The target is a DUF1292 domain-containing protein.

Target sequence: MQITTASLIVNPCDDEYDDMALLCCHSEDGELFSLTRFPDENEVEITIRDDKTHTVSSLKVTFSAERLLVEIDPADGNELDGHKVFEIHHSTSADELRDVEETLQIILENVGTYVSEIA

Starting nanobody, numbered sequentially rather than by an antibody scheme: QVQLQESGGGLVQAGGSLRLSCAASGSLLIPIRSGWYRQAPGKEREFVAAITGSGSTRYADSVKGRFTISRDNAKNTVYLQMNSLKPEDTAVYYCAVLTFNPDLDTYWGQGTQVTVSS

Predicted structure:
Amino acid sequence: MQITTASLIVNPCDDEYDDMALLCCHSEDGELFSLTRFPDENEVEITIRDDKTHTVSSLKVTFSAERLLVEIDPADGNELDGHKVFEIHHSTSADELRDVEETLQIILENVGTYVSEIA
Amino acid sequence: QVQLQESGGGLVQAGGSLRLSCAASGSLLIPIRSGWYRQAPGKEREFVAAITGSGSTRYADSVKGRFTISRDNAKNTVYLQMNSLKPEDTAVYYCAVLTFNPDLDTYWGQGTQVTVSS
Repeated sequence: MQITTASLIVNPCDDEYDDMALLCCHSEDGELFSLTRFPDENEVEITIRDDKTHTVSSLKVTFSAERLLVEIDPADGNELDGHKVFEIHHSTSADELRDVEETLQIILENVGTYVSEIA
Repeated sequence: QVQLQESGGGLVQAGGSLRLSCAASGSLLIPIRSGWYRQAPGKEREFVAAITGSGSTRYADSVKGRFTISRDNAKNTVYLQMNSLKPEDTAVYYCAVLTFNPDLDTYWGQGTQVTVSS
């Protein structure tokens, strides 16, 4: 699944939402992609297209200045329209990239693998 | 432009039940997260319950087993079923939604009073 977005939006800890960590964006046609994590759980919730949501207990995320790549086990893809790879092309400003990276590390803690391609 | 309207609050005896409703208008998008919060006089606002787009739910320890959050997407409405109410549950209850419209933002209702008498 490929998505183009202007910016990745993150919140590493939302005190008003039980410390939920969030990464989200809208595609150019307005469809949501999001990753959410409660720090006391061992799963990440993935939402696509505003209505397809599934939790995964393992994933790999690769992040660069122009791309976010999310890879899940093929079995988990059945609940996400058969997609096991999500490639998000983003134009997030350079001064926000550290915040995205820090949030991804929180989201993936003890659940997934984080690969940084930030120089 | 999302507007939230709570209803269903009131006065109830300890051990009783109430059902709060939060109707959203101004957008038909399913929120990333919808929740209920409460604030007693002289205290900070505290988390009560939340429901995500997938239907996953979370509860504050003080309400687990007594309160149930749910959502009706066709009506764009979130509910809080409150059972076995205690005087400590007395507060103004607020609903809040986290959504993109047009930016990622949290929208709050005006609040509804719940008073539990002993």

All structures and outcomes here come from computed predictions, and none has been measured.

## Mutant 1: S54E and R58V

Predicted binding after S54E and R58V, both in the binder's CDR2, is weaker. The pair adds a negative charge and removes a positive one, which might be unwelcome against such an acidic target. Neither the starting design nor the mutant docks reliably, though, so there are no contacts to check that against. The starting sequence remains the template, the best design so far, on which each new mutant is built.

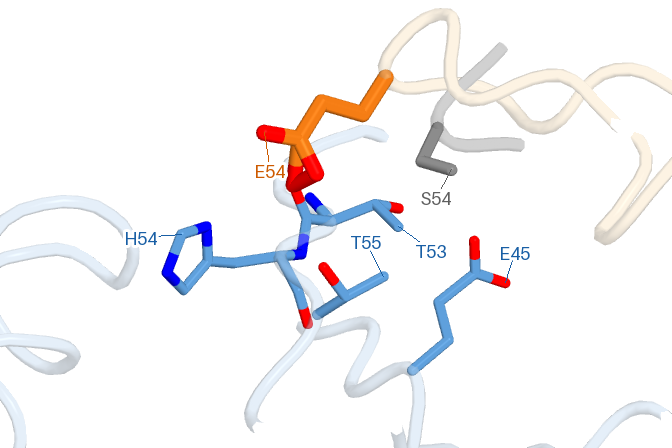
S54E near target E45, T53, H54 and T55, with the old side chain in gray, the new one in orange and target residues in blue. The close-ups each come from a single predicted structure, whose polar contacts are dashed; a bond that most other predictions lack is treated as absent in the text.

## Mutant 2: I32M

Bearing the I32M substitution in CDR1, the binder is predicted to bind the target more strongly. It now has a credible pose, with M32 lightly brushing target L22, C24, S34, T36 and E45. Methionine is longer and more flexible than the beta-branched isoleucine, so it may settle more easily against this partly nonpolar strand surface. I32M goes into the template.

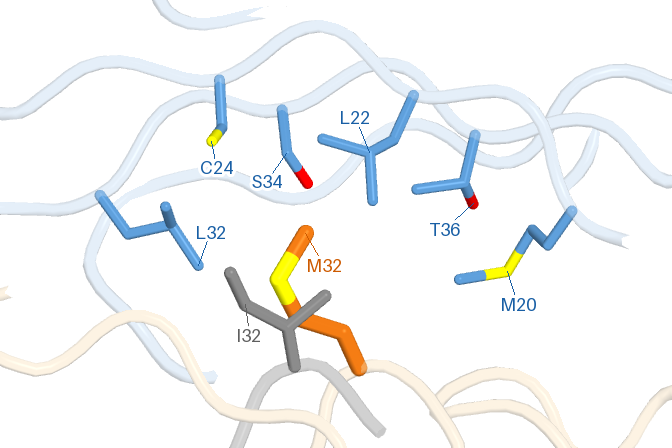
I32M with target M20, L22, C24, L32, S34 and T36.

## Mutant 3: S56K

The computed outcome of S56K in CDR2 is an essentially unchanged complex. The serine only grazes target T55, whereas the lysine lies against target E41 and forms salt bridges with E41 and E43. Meanwhile, binder R33 loses its packing against target F38. That loss may offset the gain, and exposed salt bridges often earn little because water already solvates the charges well. The template keeps S56.

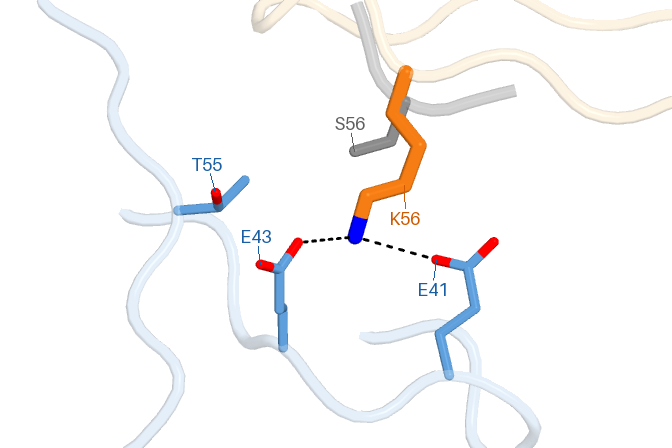
S56K with target E41, E43 and T55.

## Mutant 4: S34A and L98R

If S34A in CDR1 and L98R in CDR3 were made, binding would probably be badly compromised. In the template, binder S34 has no consistent contact with the target, and L98 just reaches target M20 and L22. The mutant cannot be placed with confidence. A charge beside those nonpolar residues could be costly in this pose, but the serine might also support the binder's own loop, and the two effects cannot be separated. Neither mutation is kept.

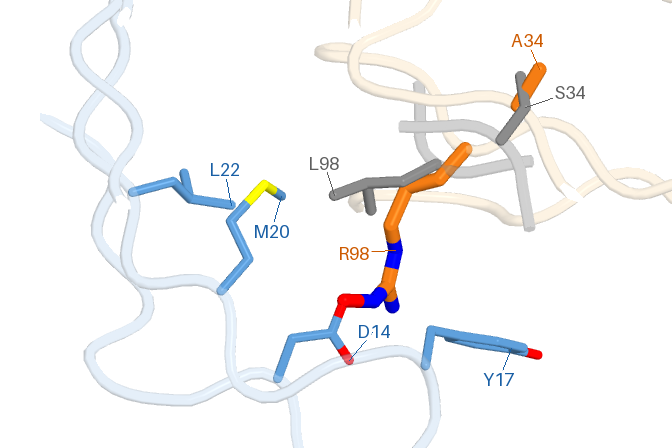
L98R and S34A with target D14, Y17, M20 and L22.

## Mutant 5: T52M and S56N

Modelled binding after T52M and S56N in CDR2 is much weaker, with no dependable pose left. Binder T52 does two jobs in the template, resting against target F38 and hydrogen bonding to target E45. Methionine needs more room and has no hydroxyl to offer. Since S56 only skims target T55, I suspect position 52, although it is not tested alone. The template stays as it is.

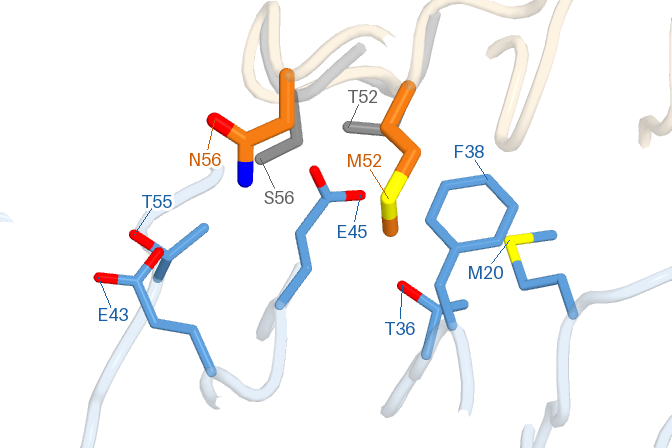
T52M and S56N with target M20, T36, F38, E43, E45 and T55.

## Mutant 6: R33T and F100L

With R33T in CDR1 and F100L in CDR3, the binder is expected to bind far less strongly. Binder R33 forms a salt bridge with target D18 and lies along M20 and F38. Binder F100 covers target I9, C24, C25, H26 and L32, and its backbone hydrogen bonds to H26. Both well-connected side chains shrink at once, and the model no longer finds a convincing pose. This mutant alone cannot say which loss matters, and it is dropped.

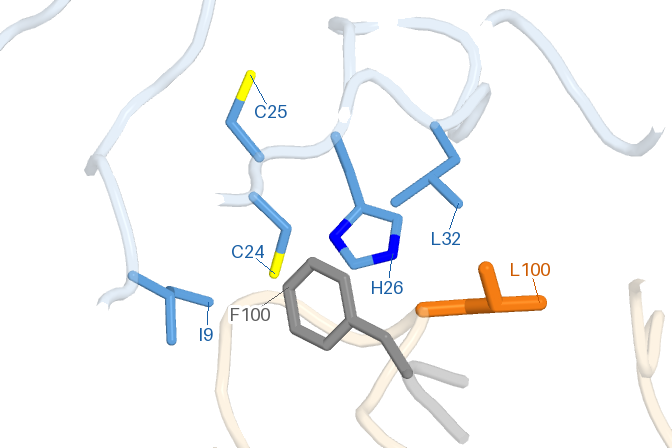
F100L with target I9, C24, C25, H26 and L32.

## Mutant 7: R33K and F100L

The predicted outcome of R33K with F100L is a more stable complex. K33 keeps the packing against target M20 and F38, while its salt bridge goes to D14 instead of D18. L100 gives up target I9 but retains the rest of the phenylalanine's contacts, including the backbone hydrogen bond. Binder M32 also sits more firmly against target C24, S34 and T36.

This differs from mutant 6 only at position 33, so lysine clearly does better than threonine here. Its reach and charge plausibly matter in this particular pose. Both R33K and F100L join the template.

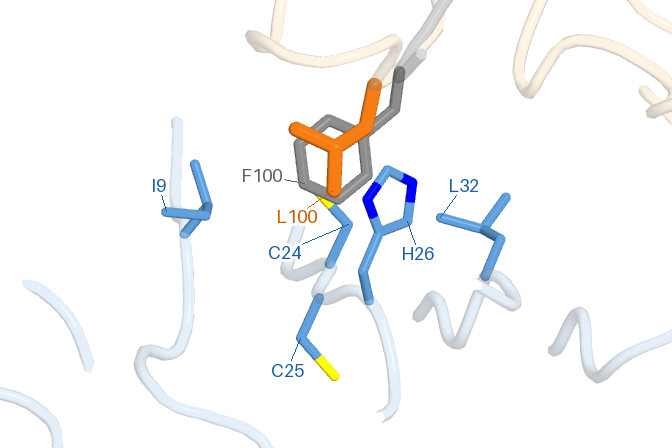
F100L with target I9, C24, C25, H26 and L32.

## Mutant 8: G53I, S54G and P102F

Making G53I and S54G in CDR2 together with P102F in CDR3 would probably improve binding. The pose shifts, and the hydrogen bonds from binder G53 and S54 to target E45 disappear, with binder S56 bonding to E45 instead. I53 lightly touches target L32 and T47, and G54 sits close to E45, T47 and T53. F102 grazes target I9, where the proline grazed H26.

Elsewhere, binder M32 trades its packing against target S34 and T36 for the more hydrophobic L22 and L32, and binder I30 leaves target D51. The gain may come from this reseating, but no single mutation can take the credit. All three are carried forward.

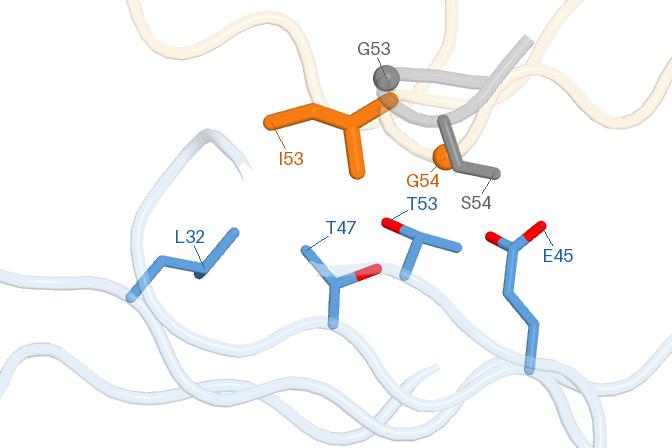
S54G and G53I with target L32, E45, T47 and T53, the old binder laid onto the new pose.

## Mutant 9: I53M

Binding after I53M in CDR2 is predicted to be weaker. The methionine actually makes firmer contact, pressing against target L32 and D50, where isoleucine only brushes L32 and T47. The contacts do not readily explain the result, though a flexible nonpolar chain against an aspartate may be a poor bargain. The template keeps I53.

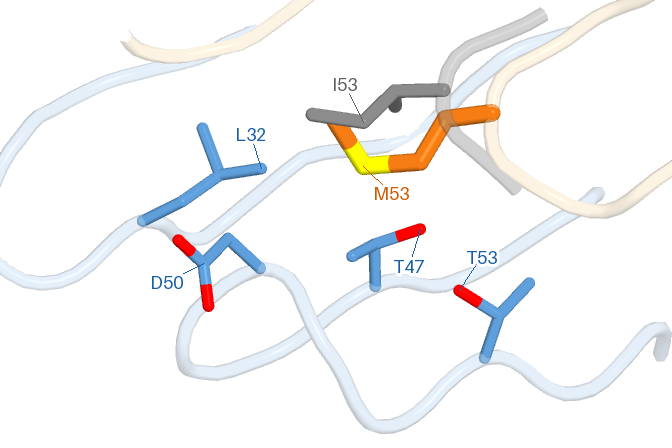
I53M with target L32, T47, D50 and T53.

## Mutant 10: L98Y and L100S

Carrying L98Y and L100S in CDR3, the binder is modelled as binding much less strongly. Y98 looks like a local gain, with a hydrogen bond to target N11 and packing against N11 and L22, which the leucine hardly reaches. S100, however, makes only glancing contact with target I9, C24 and H26, where L100 sits snugly against C24 and H26. Losing that nonpolar cover is the likelier cause, though the pair does not prove it. Both mutations are discarded.

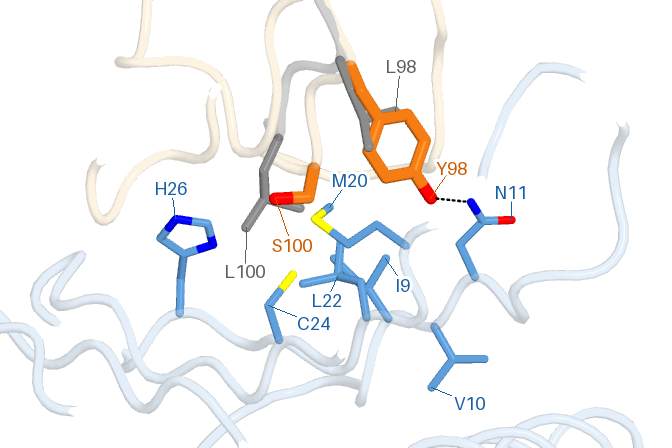
L100S and L98Y with target I9, V10, N11, M20, L22, C24 and H26.

## Mutant 11: K33P and L98R

The computed outcome of K33P in CDR1 with L98R in CDR3 is a strongly destabilized complex, with no reliable pose. In the current template, binder K33 pairs with target D18 and leans on M20, while L98 lightly touches N11, M20 and L22. Proline removes the salt bridge and constrains the backbone, and in this setting the arginine apparently does not compensate. The template is unchanged.

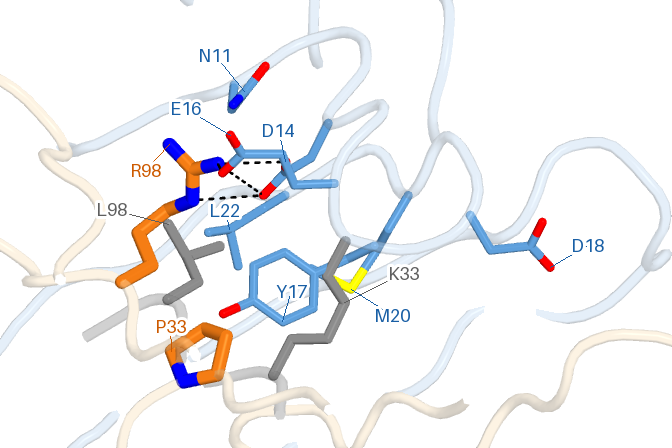
L98R and K33P with target N11, D14, E16, Y17, D18, M20 and L22.

## Mutant 12: P31I, N101R and F102D

If P31I in CDR1 and N101R and F102D in CDR3 were made, binding would probably be about the same. Binder position 31 makes no lasting contact with either side chain. R101 forms a backbone hydrogen bond with target H26, which the asparagine merely approaches, and D102 grazes target I9 just as the phenylalanine does. Such different side chains giving so similar a result suggests a tolerant edge of the interface. None of them is adopted.

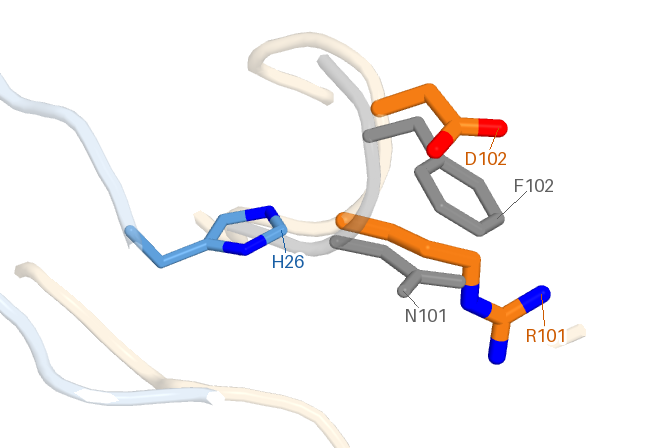
N101R and F102D with target H26.

## Mutant 13: I30W, S56K and T106N

Predicted binding after I30W in CDR1, S56K in CDR2 and T106N in CDR3 is stronger. Binder I30 has no stable contact, but the broad tryptophan ring lies across target H26, G30, E31 and L32. K56 exchanges the serine's hydrogen bond to target E45 for packing against F38 and salt bridges with E41 and E43. Position 106 has no steady partner before or after.

S56K alone was neutral in mutant 3, which makes the tryptophan a tempting explanation, but the template has changed since then. All three mutations go forward.

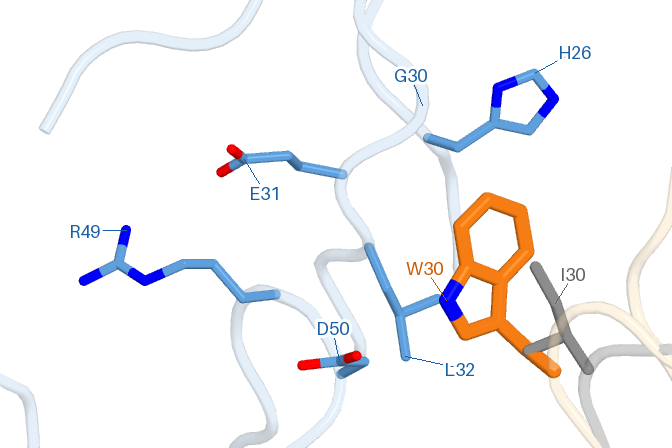
I30W with target H26, G30, E31, L32, R49 and D50.

## Mutant 14: G54T

Bearing G54T in CDR2, the binder is expected to bind far less strongly. The threonine hydrogen bonds to target E45 and presses against E45, T47 and T53, all of which the glycine barely reaches. But binder T52 loses its own hydrogen bond to E45, and binder W30 loses contact with target G30. A branched side chain here seems to push its neighbors out of place, or it may disfavor a backbone shape that glycine allows. G54 stays.

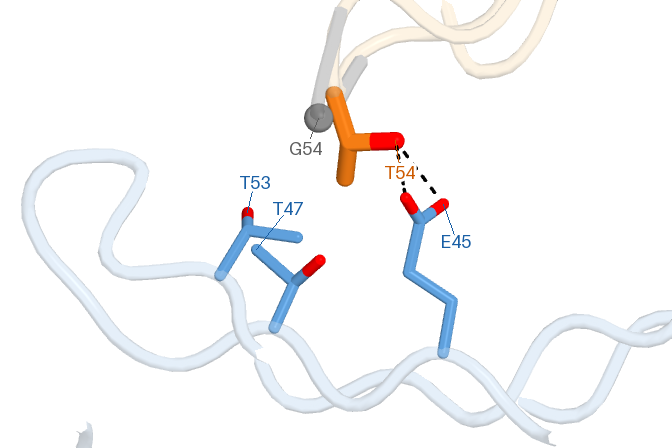
G54T with target E45, T47 and T53.

## Mutant 15: G54L, R58Y and D103M

The predicted outcome of G54L and R58Y in CDR2 with D103M in CDR3 is a much less stable complex, whose pose is no longer trustworthy. Leucine again puts bulk at position 54, beside target E45, T47 and T53. Binder R58 lies against target F38 and forms salt bridges with D40 and E41, which tyrosine cannot do. D103 has only a faint contact with target I9. Either CDR2 mutation could plausibly account for the drop, and the template is retained.

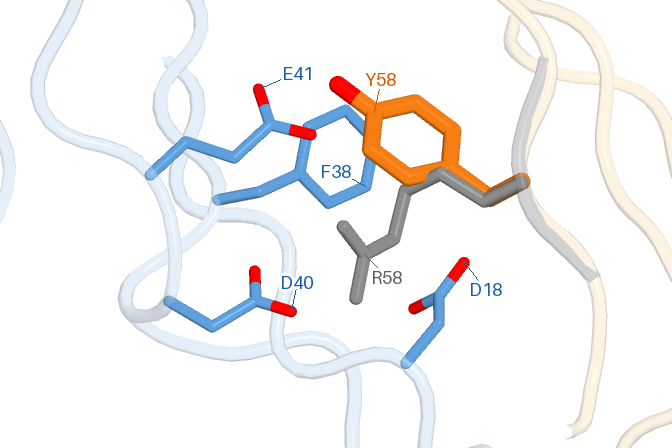
R58Y with target D18, F38, D40 and E41, the mutant laid onto the earlier design's pose.

## Mutant 16: K33P and L98R

If K33P and L98R were made on the present template, binding would probably be improved. The pose shifts. P33 gives up the lysine's salt bridge with target D18 and nestles against Y17 and M20. R98 leaves the leucine's light contacts with target N11, M20 and L22, forming salt bridges with D14 and E16, plus packing and a backbone hydrogen bond with Y17.

Binder Y37 gains a hydrogen bond to the backbone of target E16, G54 gains a backbone hydrogen bond to E45, and K56 settles against E41. Binder W30 lets go of target H26, G30 and E31.

This same pair fared very badly in mutant 11, and the templates differ only by I30W, S56K and T106N. Those mutations presumably make the new pose accessible, perhaps through K56 holding CDR2 or N106 now hydrogen bonding to target E16 and Y17. Both K33P and L98R are kept.

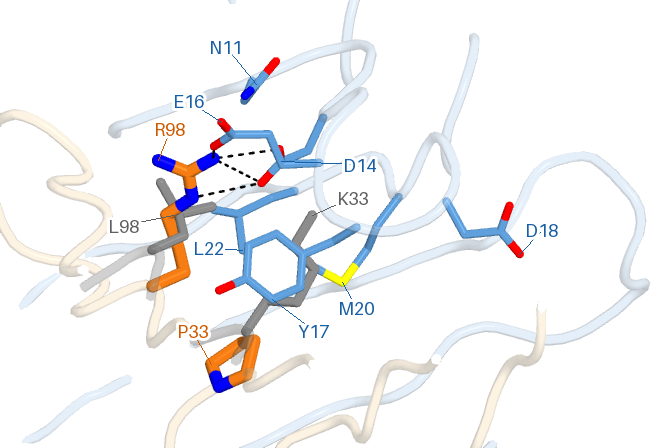
L98R and K33P with target N11, D14, E16, Y17, D18, M20 and L22.

## What the predictions favor

Mutant 16 is the best design overall, with a confidently modelled interface and far better predicted binding than the start. It carries I30W, I32M, R33P, G53I, S54G, S56K, L98R, F100L, P102F and T106N.

Final sequence: QVQLQESGGGLVQAGGSLRLSCAASGSLLWPMPSGWYRQAPGKEREFVAAITIGGKTRYADSVKGRFTISRDNAKNTVYLQMNSLKPEDTAVYYCAVRTLNFDLDNYWGQGTQVTVSS

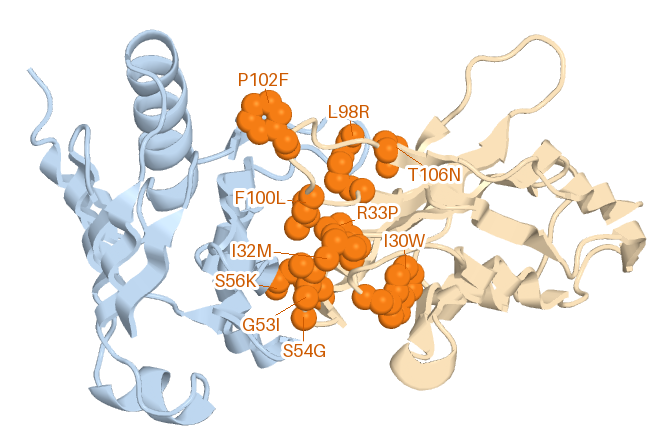
The whole final complex, with the target in pale blue, the binder in pale orange and side chains that differ from the start as orange spheres.

The predictions favor positive charge facing the target's acidic loops. Binder R98 pairs with target D14 and E16, R58 with D18, D40 and E41, and K56 with E41 and E43. The long side chains of K56 and R58 also rest against target F38. Around target E16 and Y17, a mix of packing and hydrogen bonding is favored, supplied by binder P33, N106, the backbone of residues 96 to 98, and framework Y37 and W108.

The target's strand surface at I9, L22 and L32 suits nonpolar side chains, here binder L100, L104 and the seemingly more replaceable F102. Next to target E45 and T47, the models prefer a small hydrogen bond donor at binder position 52, isoleucine over methionine at 53, and glycine at 54.

Avoid bulk at position 54. Be wary of replacing T52, removing the charge at 58 or putting a small polar residue at 100, although those changes are only seen in combination with others. Extra contacts at one residue are no guarantee of better predicted binding, and P33 with R98 is favored only once W30, K56 and N106 are in the template.